Scientist: The target is prefoldin subunit 2 from Saccharomycetales: MSEGKPNPNQELFQKQYDEFQETLEALNNKIGQLQGDIEEHNIVLKTITTAPKDRKCFHMIGGVLIEKTAGEVEPTLKTNVTKMNDAVENLKNEIQNTHKQFEDWKKKTGVKIVSANE

The starting minibinder is: QRAAFRADLRGVPRRTLEAVVRELHRRYPRSRAVRRALRAVRRGAPELEVELPDPGPELILVVDDRGRALAASFSRRARQ

Predicted structure:
């Protein structure tokens, strides 16, 4: 900052910095939610593997509650876990890309981050 | 309010309906619609209409012989 006084670019840069931080926070929160859902799915999978294949289950999706057996929901649970793990990996890639954009932004604007945190 | 969905739960054992709505209440504790749904299930309402803060929750419930929940999983975005 050559002059040390606030100007229109300084307000823009602060807003852009805040947007980067908010994006990273939102991505990490989504990962945490998915990991919790994965753990719940794994608990249900353990429960149905110790139960008969015809154990009654209910599947609520799209506002409809459908009676199913443990054998019928097991593939759905496994597919959901796979999809959620894939989503976690995609979110990790988005975090990496956001970090790269943030580093490029720092170089382009010349802003200084005053703490040890990046 | 966010997006809403409606569930038609007719023909499901009452204990199971209550377990479903209790899981929804655990995830949406501030929702008046979910609280009303829990009361309606306890009164024996023949159907439910529930507005939720986000679209498309998926719930899988494992029940015993009496319809009581043994385990539950919840996902907000499992369809993505």
């Amino acid at each position: 900052m050559s002059e040390g006084k606030p100007n229109p670019n300084q307000e823009l840069f602060q807003k852009q910095y805040d947007e980067f931080q908010e994006t990273l926070e939102a991505l990490n929160n989504k990962i945490g939610q998915l990991q919790g859902d994965i753990e719940e799915h794994n608990i249900v999978l353990k429960t149905i593997t110790t139960a008969p294949k015809d154990r009654k289950c209910f599947h609520m999706i799209g506002g409809v509650l459908i009676e199913k057996t443990a054998g019928e929901v097991e593939p759905t649970l496994k597919t959901n876990v796979t999809k959620m793990n894939d989503a976690v990996e995609n979110l990790k890639n988005e975090i990496q890309n956001t970090h790269k954009q943030f580093e490029d932004w720092k170089k382009k604007t010349g802003v200084k981050i005053v703490s040890a945190n990046e | 309010q966010r997006a809403a969905f409606r569930a038609d739960l007719r023909g499901v054992p009452r204990r199971t309906l209550e377990a479903v709505v209790r899981e929804l209440h655990r995830r949406y504790p501030r929702s008046r619609a979910v609280r009303r749904a829990l009361r309606a299930v306890r009164r024996g309402a023949p159907e439910l209409e529930v507005e939720l803060p986000d679209p498309g929750p998926e719930l899988i419930l494992v029940v015993d012989d009496r319809g009581r929940a043994l385990a539950a999983s919840f996902s907000r975005r499992a369809r993505q």

All structures and outcomes here come from computation, and no affinity is measured.

The first mutant changes the binder's D to P at position 8 and E to D at position 58. What happens?

Colleague: D8 has no lasting target contact, while E58 hydrogen-bonds to the target's H59 and N80 and rests against H59 and I61. The result is a predicted loss. D58 keeps only the H59 bond, probably because aspartate has less reach, though proline could also disturb the first strand.

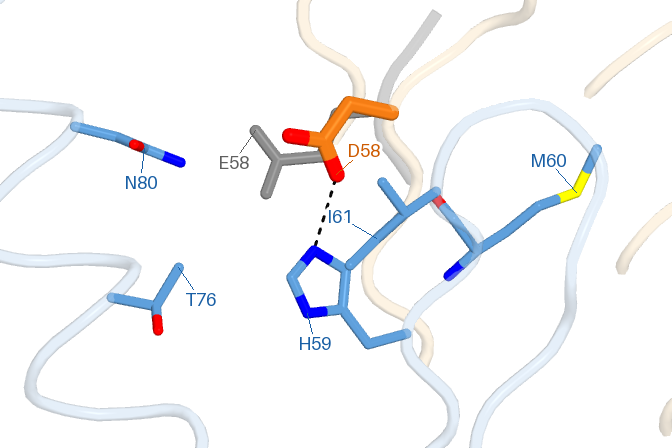
E to D at position 58 near target H59, I61 and N80, with the old side chain gray, the new one orange and target residues blue. Throughout, dashed lines are the polar contacts of just the one model drawn; the description keeps to bonds found in a majority of the models.

Scientist: What about D to N at position 65 with L to A at position 70?

Colleague: D65 forms a salt bridge with target R55, and L70 grazes target T47 and R55. The predicted effect is strongly negative, and no reliable binding arrangement emerges. Neutral asparagine cannot supply the charge pairing, but the trimmed leucine may matter too.

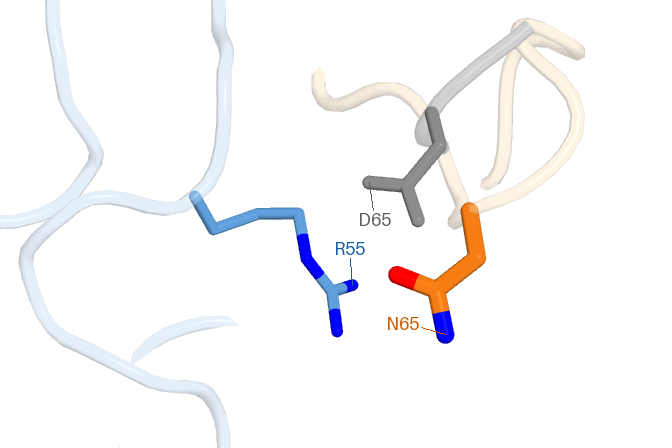
D to N at position 65, with target R55.

Scientist: And L to R at position 59, plus A to L at position 72?

Colleague: L59 pairs backbones with target M60 and lies against it, while A72 brushes target E40 and V44. This mutant is predicted to impair binding severely, leaving its placement uncertain. Arginine may suit the greasy methionine poorly, or leucine may crowd the target's helix.

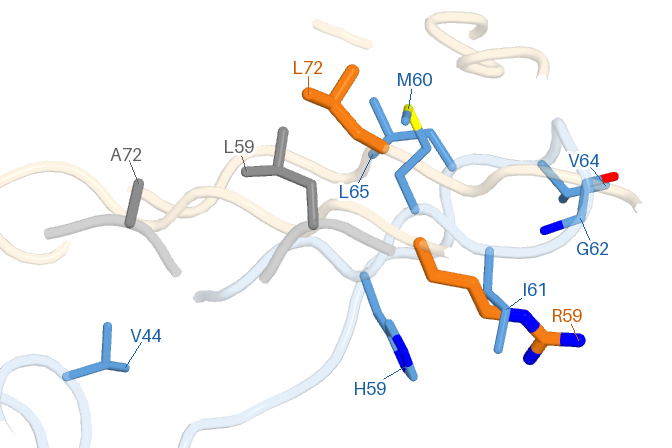
L to R at position 59 and A to L at position 72, overlaid on the earlier pose, near target M60 and V44.

Scientist: How does R to Q at position 26 fare with E to V at position 58?

Colleague: R26 makes a salt bridge to target E40, and E58 bonds to target H59 and N80. A large loss is predicted, with no dependable model of the complex. Glutamine lacks the charge and valine cannot make side-chain hydrogen bonds, so either could be responsible.

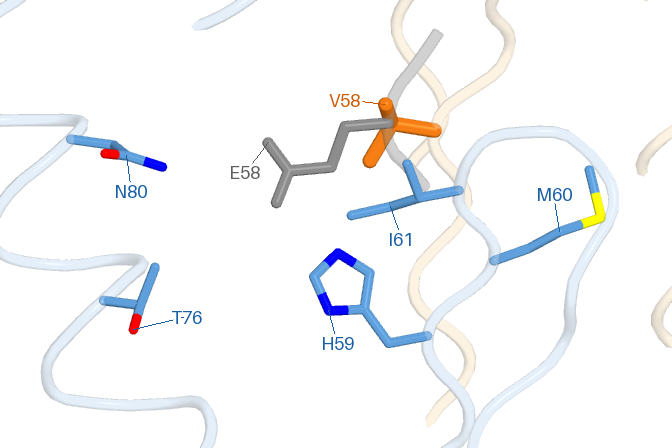
E to V at position 58, near target H59, I61 and N80.

Scientist: Next is L to I at position 17 with H to L at position 25.

Colleague: Both sit in the binder's helix, where L17 skims target L65 and H25 makes no regular contact. The pair is predicted to stabilize the complex and becomes the baseline. The new residues meet the target much as the old ones do, so contacts don't explain the gain.

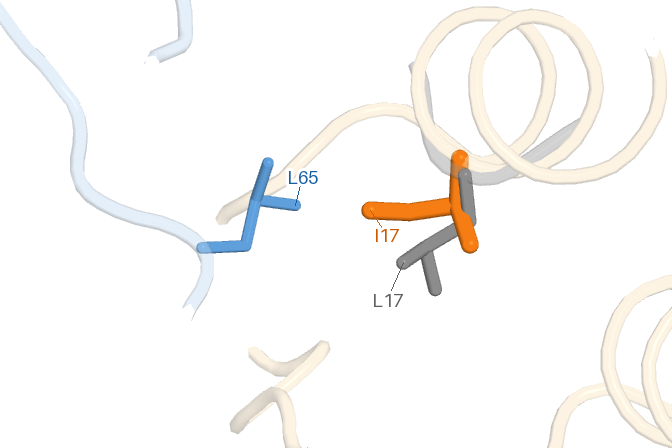
L to I at position 17, beside target L65.

Scientist: What does S to Q at position 73 do alone?

Colleague: S73, on the binder's fourth strand, nestles against E40 and H41 in the target's helix. The substitution is expected to reduce affinity sharply. The binder no longer finds a convincing position, perhaps because glutamine needs more room than this spot offers.

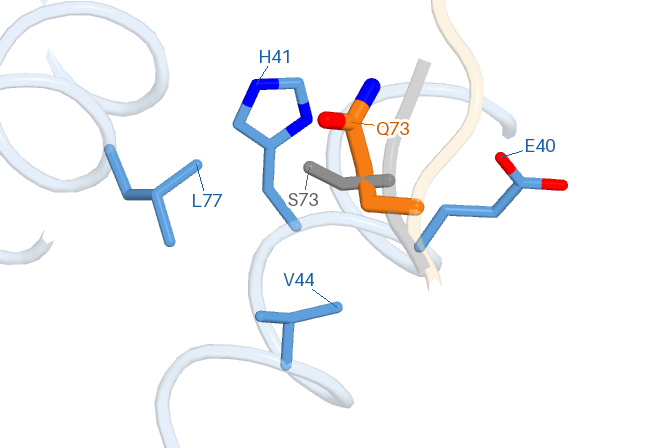
S to Q at position 73, near target E40, H41 and V44.

Scientist: Suppose we combine V to I at position 63 and L to F at position 70.

Colleague: V63 pairs backbones with target K56 and leans on K56 and F58, while L70 lightly meets target T47. That gives a large predicted loss. F70 now lies against target I43 and T47, but I63 bonds to target R55 instead of K56. The extra bulk may shift the strand pairing, outweighing the added contacts.

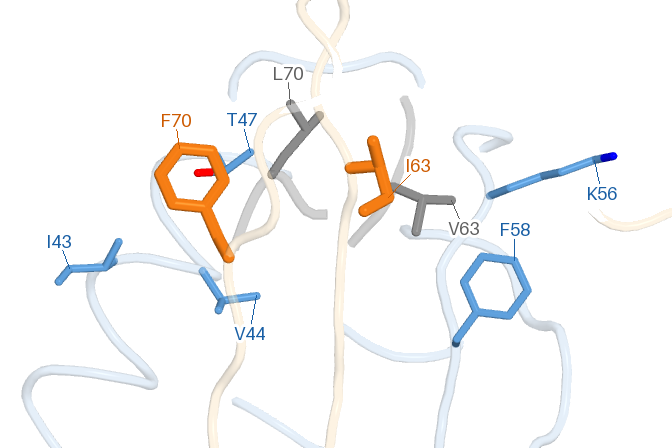
V to I at position 63 and L to F at position 70, with target I43, T47, K56 and F58.

Scientist: What about F to Q at position 5 and P to V at position 57?

Colleague: F5 covers target M60, G63 and L65, and P57 also meets M60. The predicted effect is negative. Both replacements make only glancing contact, and binder R6 loses its backbone bond to target G63. Poorer coverage of this nonpolar patch is a plausible cause.

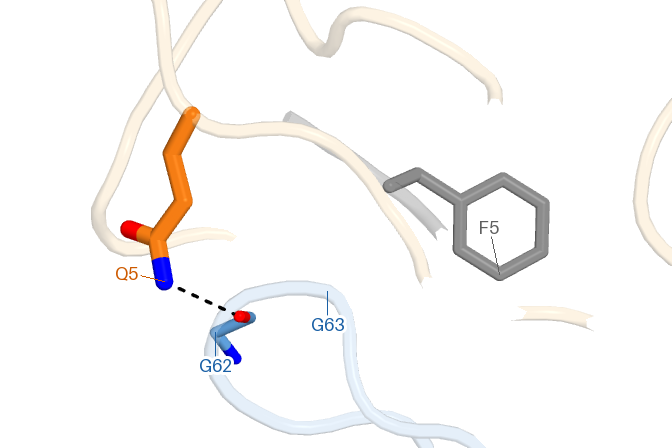
F to Q at position 5 near target G62 and G63, with the old binder overlaid on the new pose.

Scientist: Back at position 73, what about S to K?

Colleague: The serine adjoins target E40 and H41. Lysine is predicted to destabilize the complex greatly. It touches both and target V44, but the binder's R26 to target E40 salt bridge disappears, as do its R6 and E58 bonds to target G63 and N80. The long side chain probably displaces the binder despite its complementary charge.

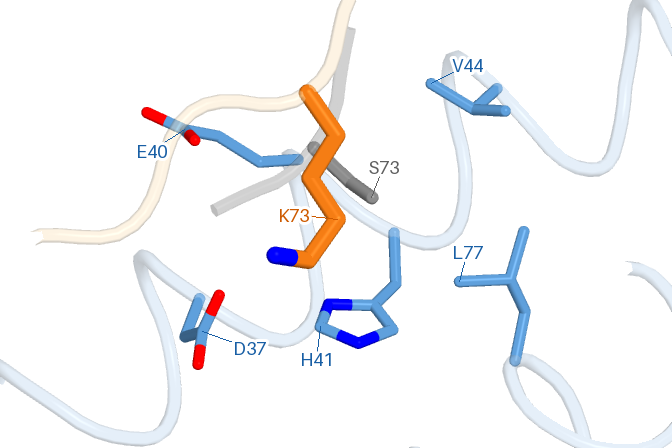
S to K at position 73, near target D37, E40, H41 and V44.

Scientist: And S to L at position 73, with R to K at position 79?

Colleague: S73 has those same neighbors, and R79, in the binder's tail, has no consistent partner. This is predicted to impair binding badly. L73 reaches target V44, yet the links from binder R26 and E58 to target E40 and N80 again break. The resemblance to lysine suggests crowding, although position 79 changes too.

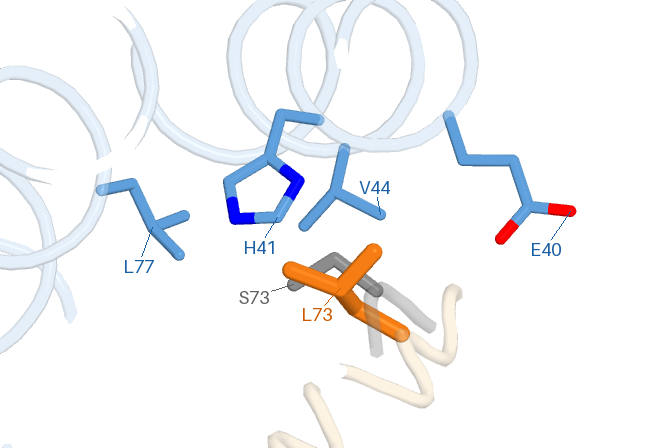
S to L at position 73, near target E40, H41 and V44.

Scientist: Now take E to D at position 58 with L to E at position 61.

Colleague: E58 engages target H59, I61 and N80, and L61 pairs backbones with target F58. The predicted loss is large, and the binding mode is unresolved. Glutamate may be unwelcome in this largely nonpolar strand, compounding aspartate's shorter reach.

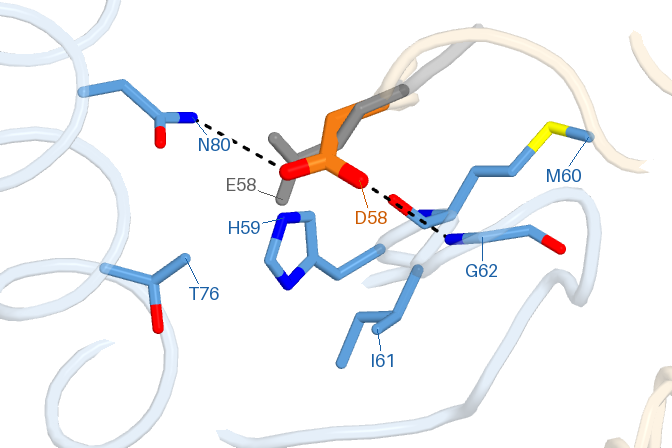
E to D at position 58, beside target H59, I61 and N80.

Scientist: What about S to A at position 73?

Colleague: Again, the serine sits against target E40 and H41. Alanine is expected to enhance affinity, and this mutant becomes the baseline. A73 touches both residues and target V44. Since the larger replacements fare poorly, a methyl group likely fits snugly without prying the partners apart.

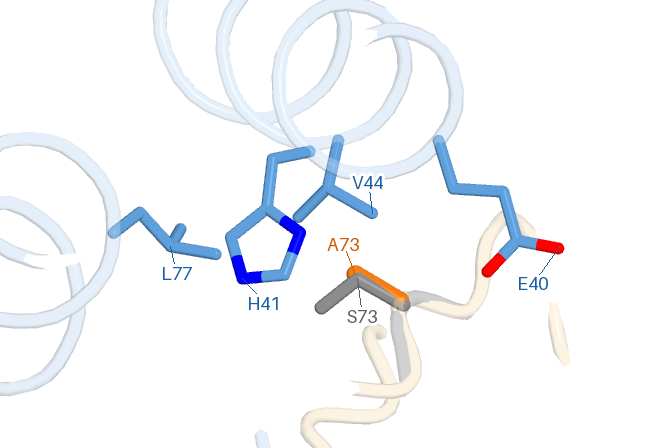
S to A at position 73, near target E40, H41 and V44.

Scientist: How about F to Y at both position 5 and position 74?

Colleague: F5 spans target M60, G63, V64 and L65, while F74 makes a backbone hydrogen bond to target E40. The predicted effect is strongly negative. Y74 keeps its bond, but Y5 retains only G63. A hydroxyl may suit that nonpolar patch poorly, though neither substitution is tested alone.

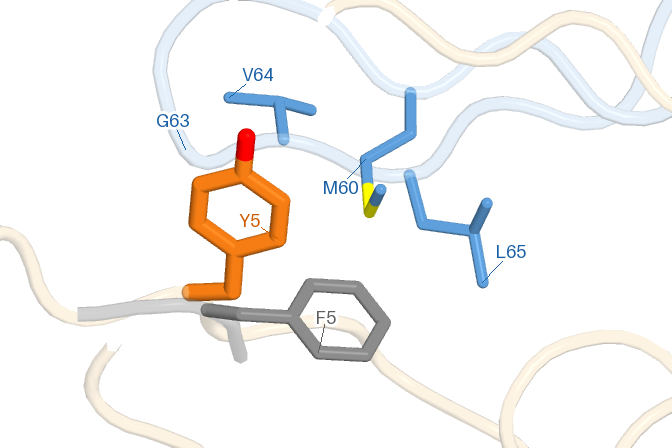
F to Y at position 5, with target M60, G63, V64 and L65.

Scientist: Then A to V at position 7 and A to K at position 73?

Colleague: A7 just reaches target L65, and A73 contacts target E40, H41 and V44. A steep predicted loss follows. V7 meets target G63 and L65, but binder F5 and V20 lose L65. K73 trades target E40 for L77. Crowding at 73 again seems likely, and valine may add to the disruption.

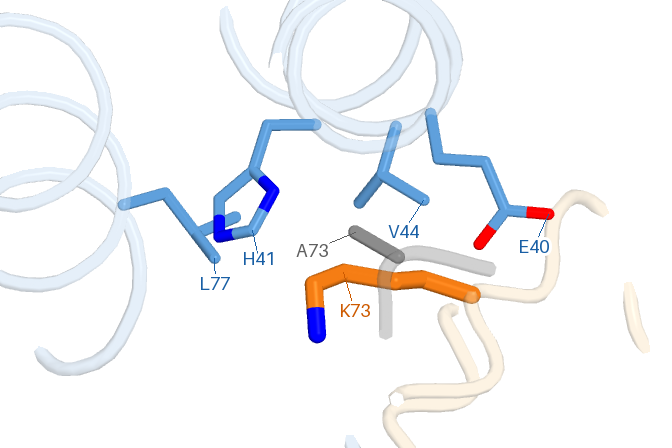
A to K at position 73, near target E40, H41, V44 and L77.

Scientist: What happens with D to R at position 8 and P to L at position 57?

Colleague: D8 has no persistent target contact, and P57 rests on target M60. Together they are predicted to improve binding, and both enter the baseline. R8 likewise has no partner, L57 keeps M60, and binder R27 actually loses its salt bridge to target E40. Leucine may suit the strand and the methionine better, but the contacts don't settle which substitution helps.

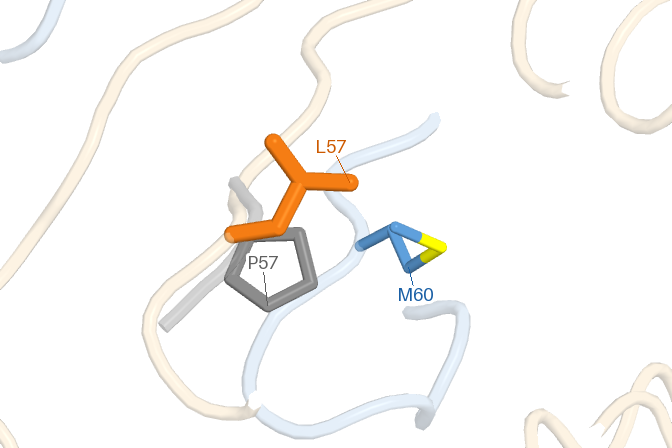
P to L at position 57, beside target M60.

Scientist: Next, I to F at position 60 and R to L at position 79.

Colleague: I60 sits among target H59, V73, T76 and L77, while R79 lacks a steady partner. Predicted binding is essentially unchanged, so the baseline stays. F60 keeps the same neighbors, and L79 only brushes target L34, K83 and M84. The pocket apparently accommodates either hydrophobic side chain.

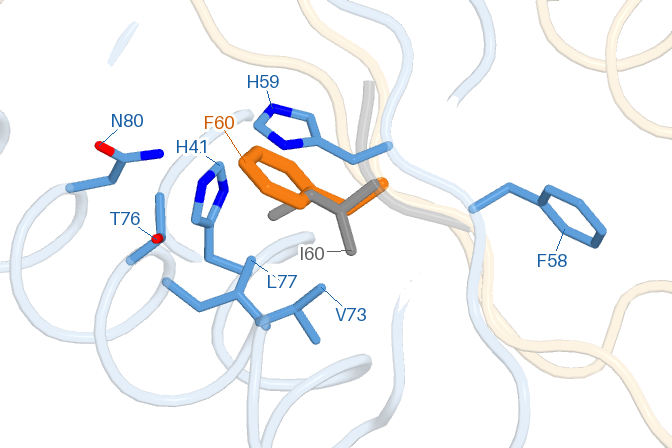
I to F at position 60, among target H59, V73, T76 and L77.

Scientist: And P to I at position 55 with R to K at position 76?

Colleague: P55, in a binder loop, grazes target G62, and R76 grazes target Q33. This is expected to reduce affinity substantially. K76 behaves like the arginine, but I55 loses its contact and binder L57 leaves target M60. Proline may help position the following strand, though these modest contact changes leave the cause uncertain.

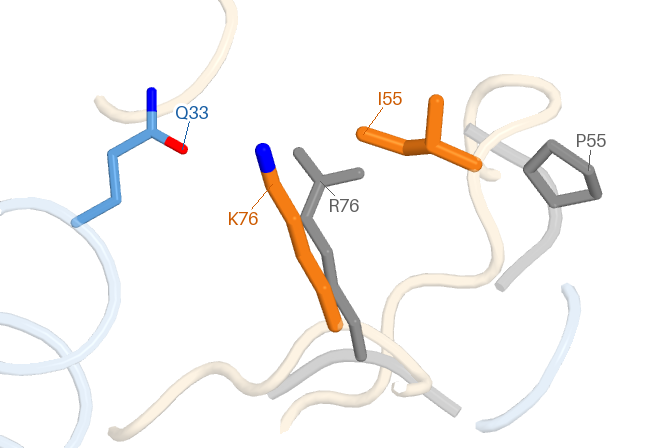
R to K at position 76 and P to I at position 55, with target Q33.

Scientist: What about A to L at position 7 with L to V at position 59?

Colleague: A7 has no stable contact in this baseline, and L59 pairs with and lies against target M60. The mutant is predicted to destabilize the complex considerably. V59 preserves both interactions and L7 adds target M60 and G63, while binder E58 gains target N80 but loses I61. The contacts don't account for so large a loss.

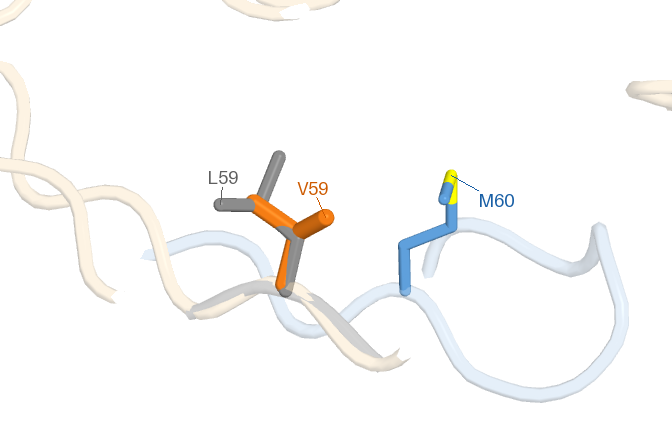
L to V at position 59, beside target M60.

Scientist: Which design is best overall?

Colleague: The one carrying R8, I17, L25, L57 and A73, with a large predicted gain over the start and a confidently modelled interface: QRAAFRARLRGVPRRTIEAVVRELLRRYPRSRAVRRALRAVRRGAPELEVELPDPGLELILVVDDRGRALAAAFSRRARQ

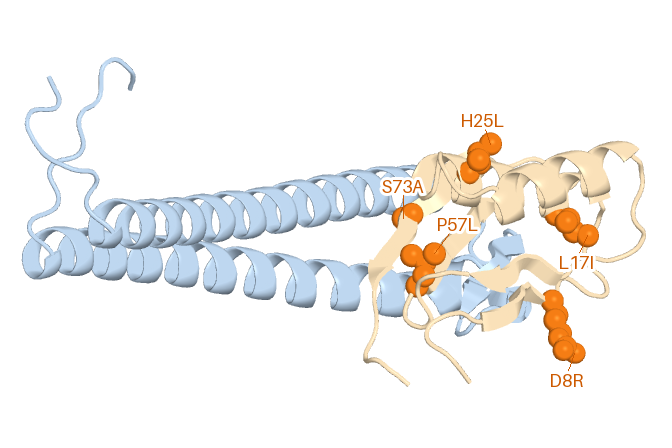
The final complex, target pale blue and binder pale orange, with side chains that differ from the start as orange spheres.

Scientist: So what does this target want from a binder?

Colleague: The predictions favor a binder strand whose L59, L61 and V63 pair backbones with target M60, F58 and K56. They favor nonpolar side chains along it: L57 and L59 against target M60, isoleucine or phenylalanine at 60 against target V73 and L77, and V62 against target I48. Binder V12, T16 and V20 cover target F58 and L65.

Around that core, the favored design keeps binder E58 bonded to target H59, and salt bridges from binder R26 to target E40 and D65 to target R55. Small residues, binder A71 and A73, face the target's helix.

The clearest thing to avoid is bulk at 73. Paired substitutions also argue, less directly, against charge at 59 or 61, polar replacements for F5, shortening E58 and removing those salt bridges. Extra contacts alone do not promise a predicted gain.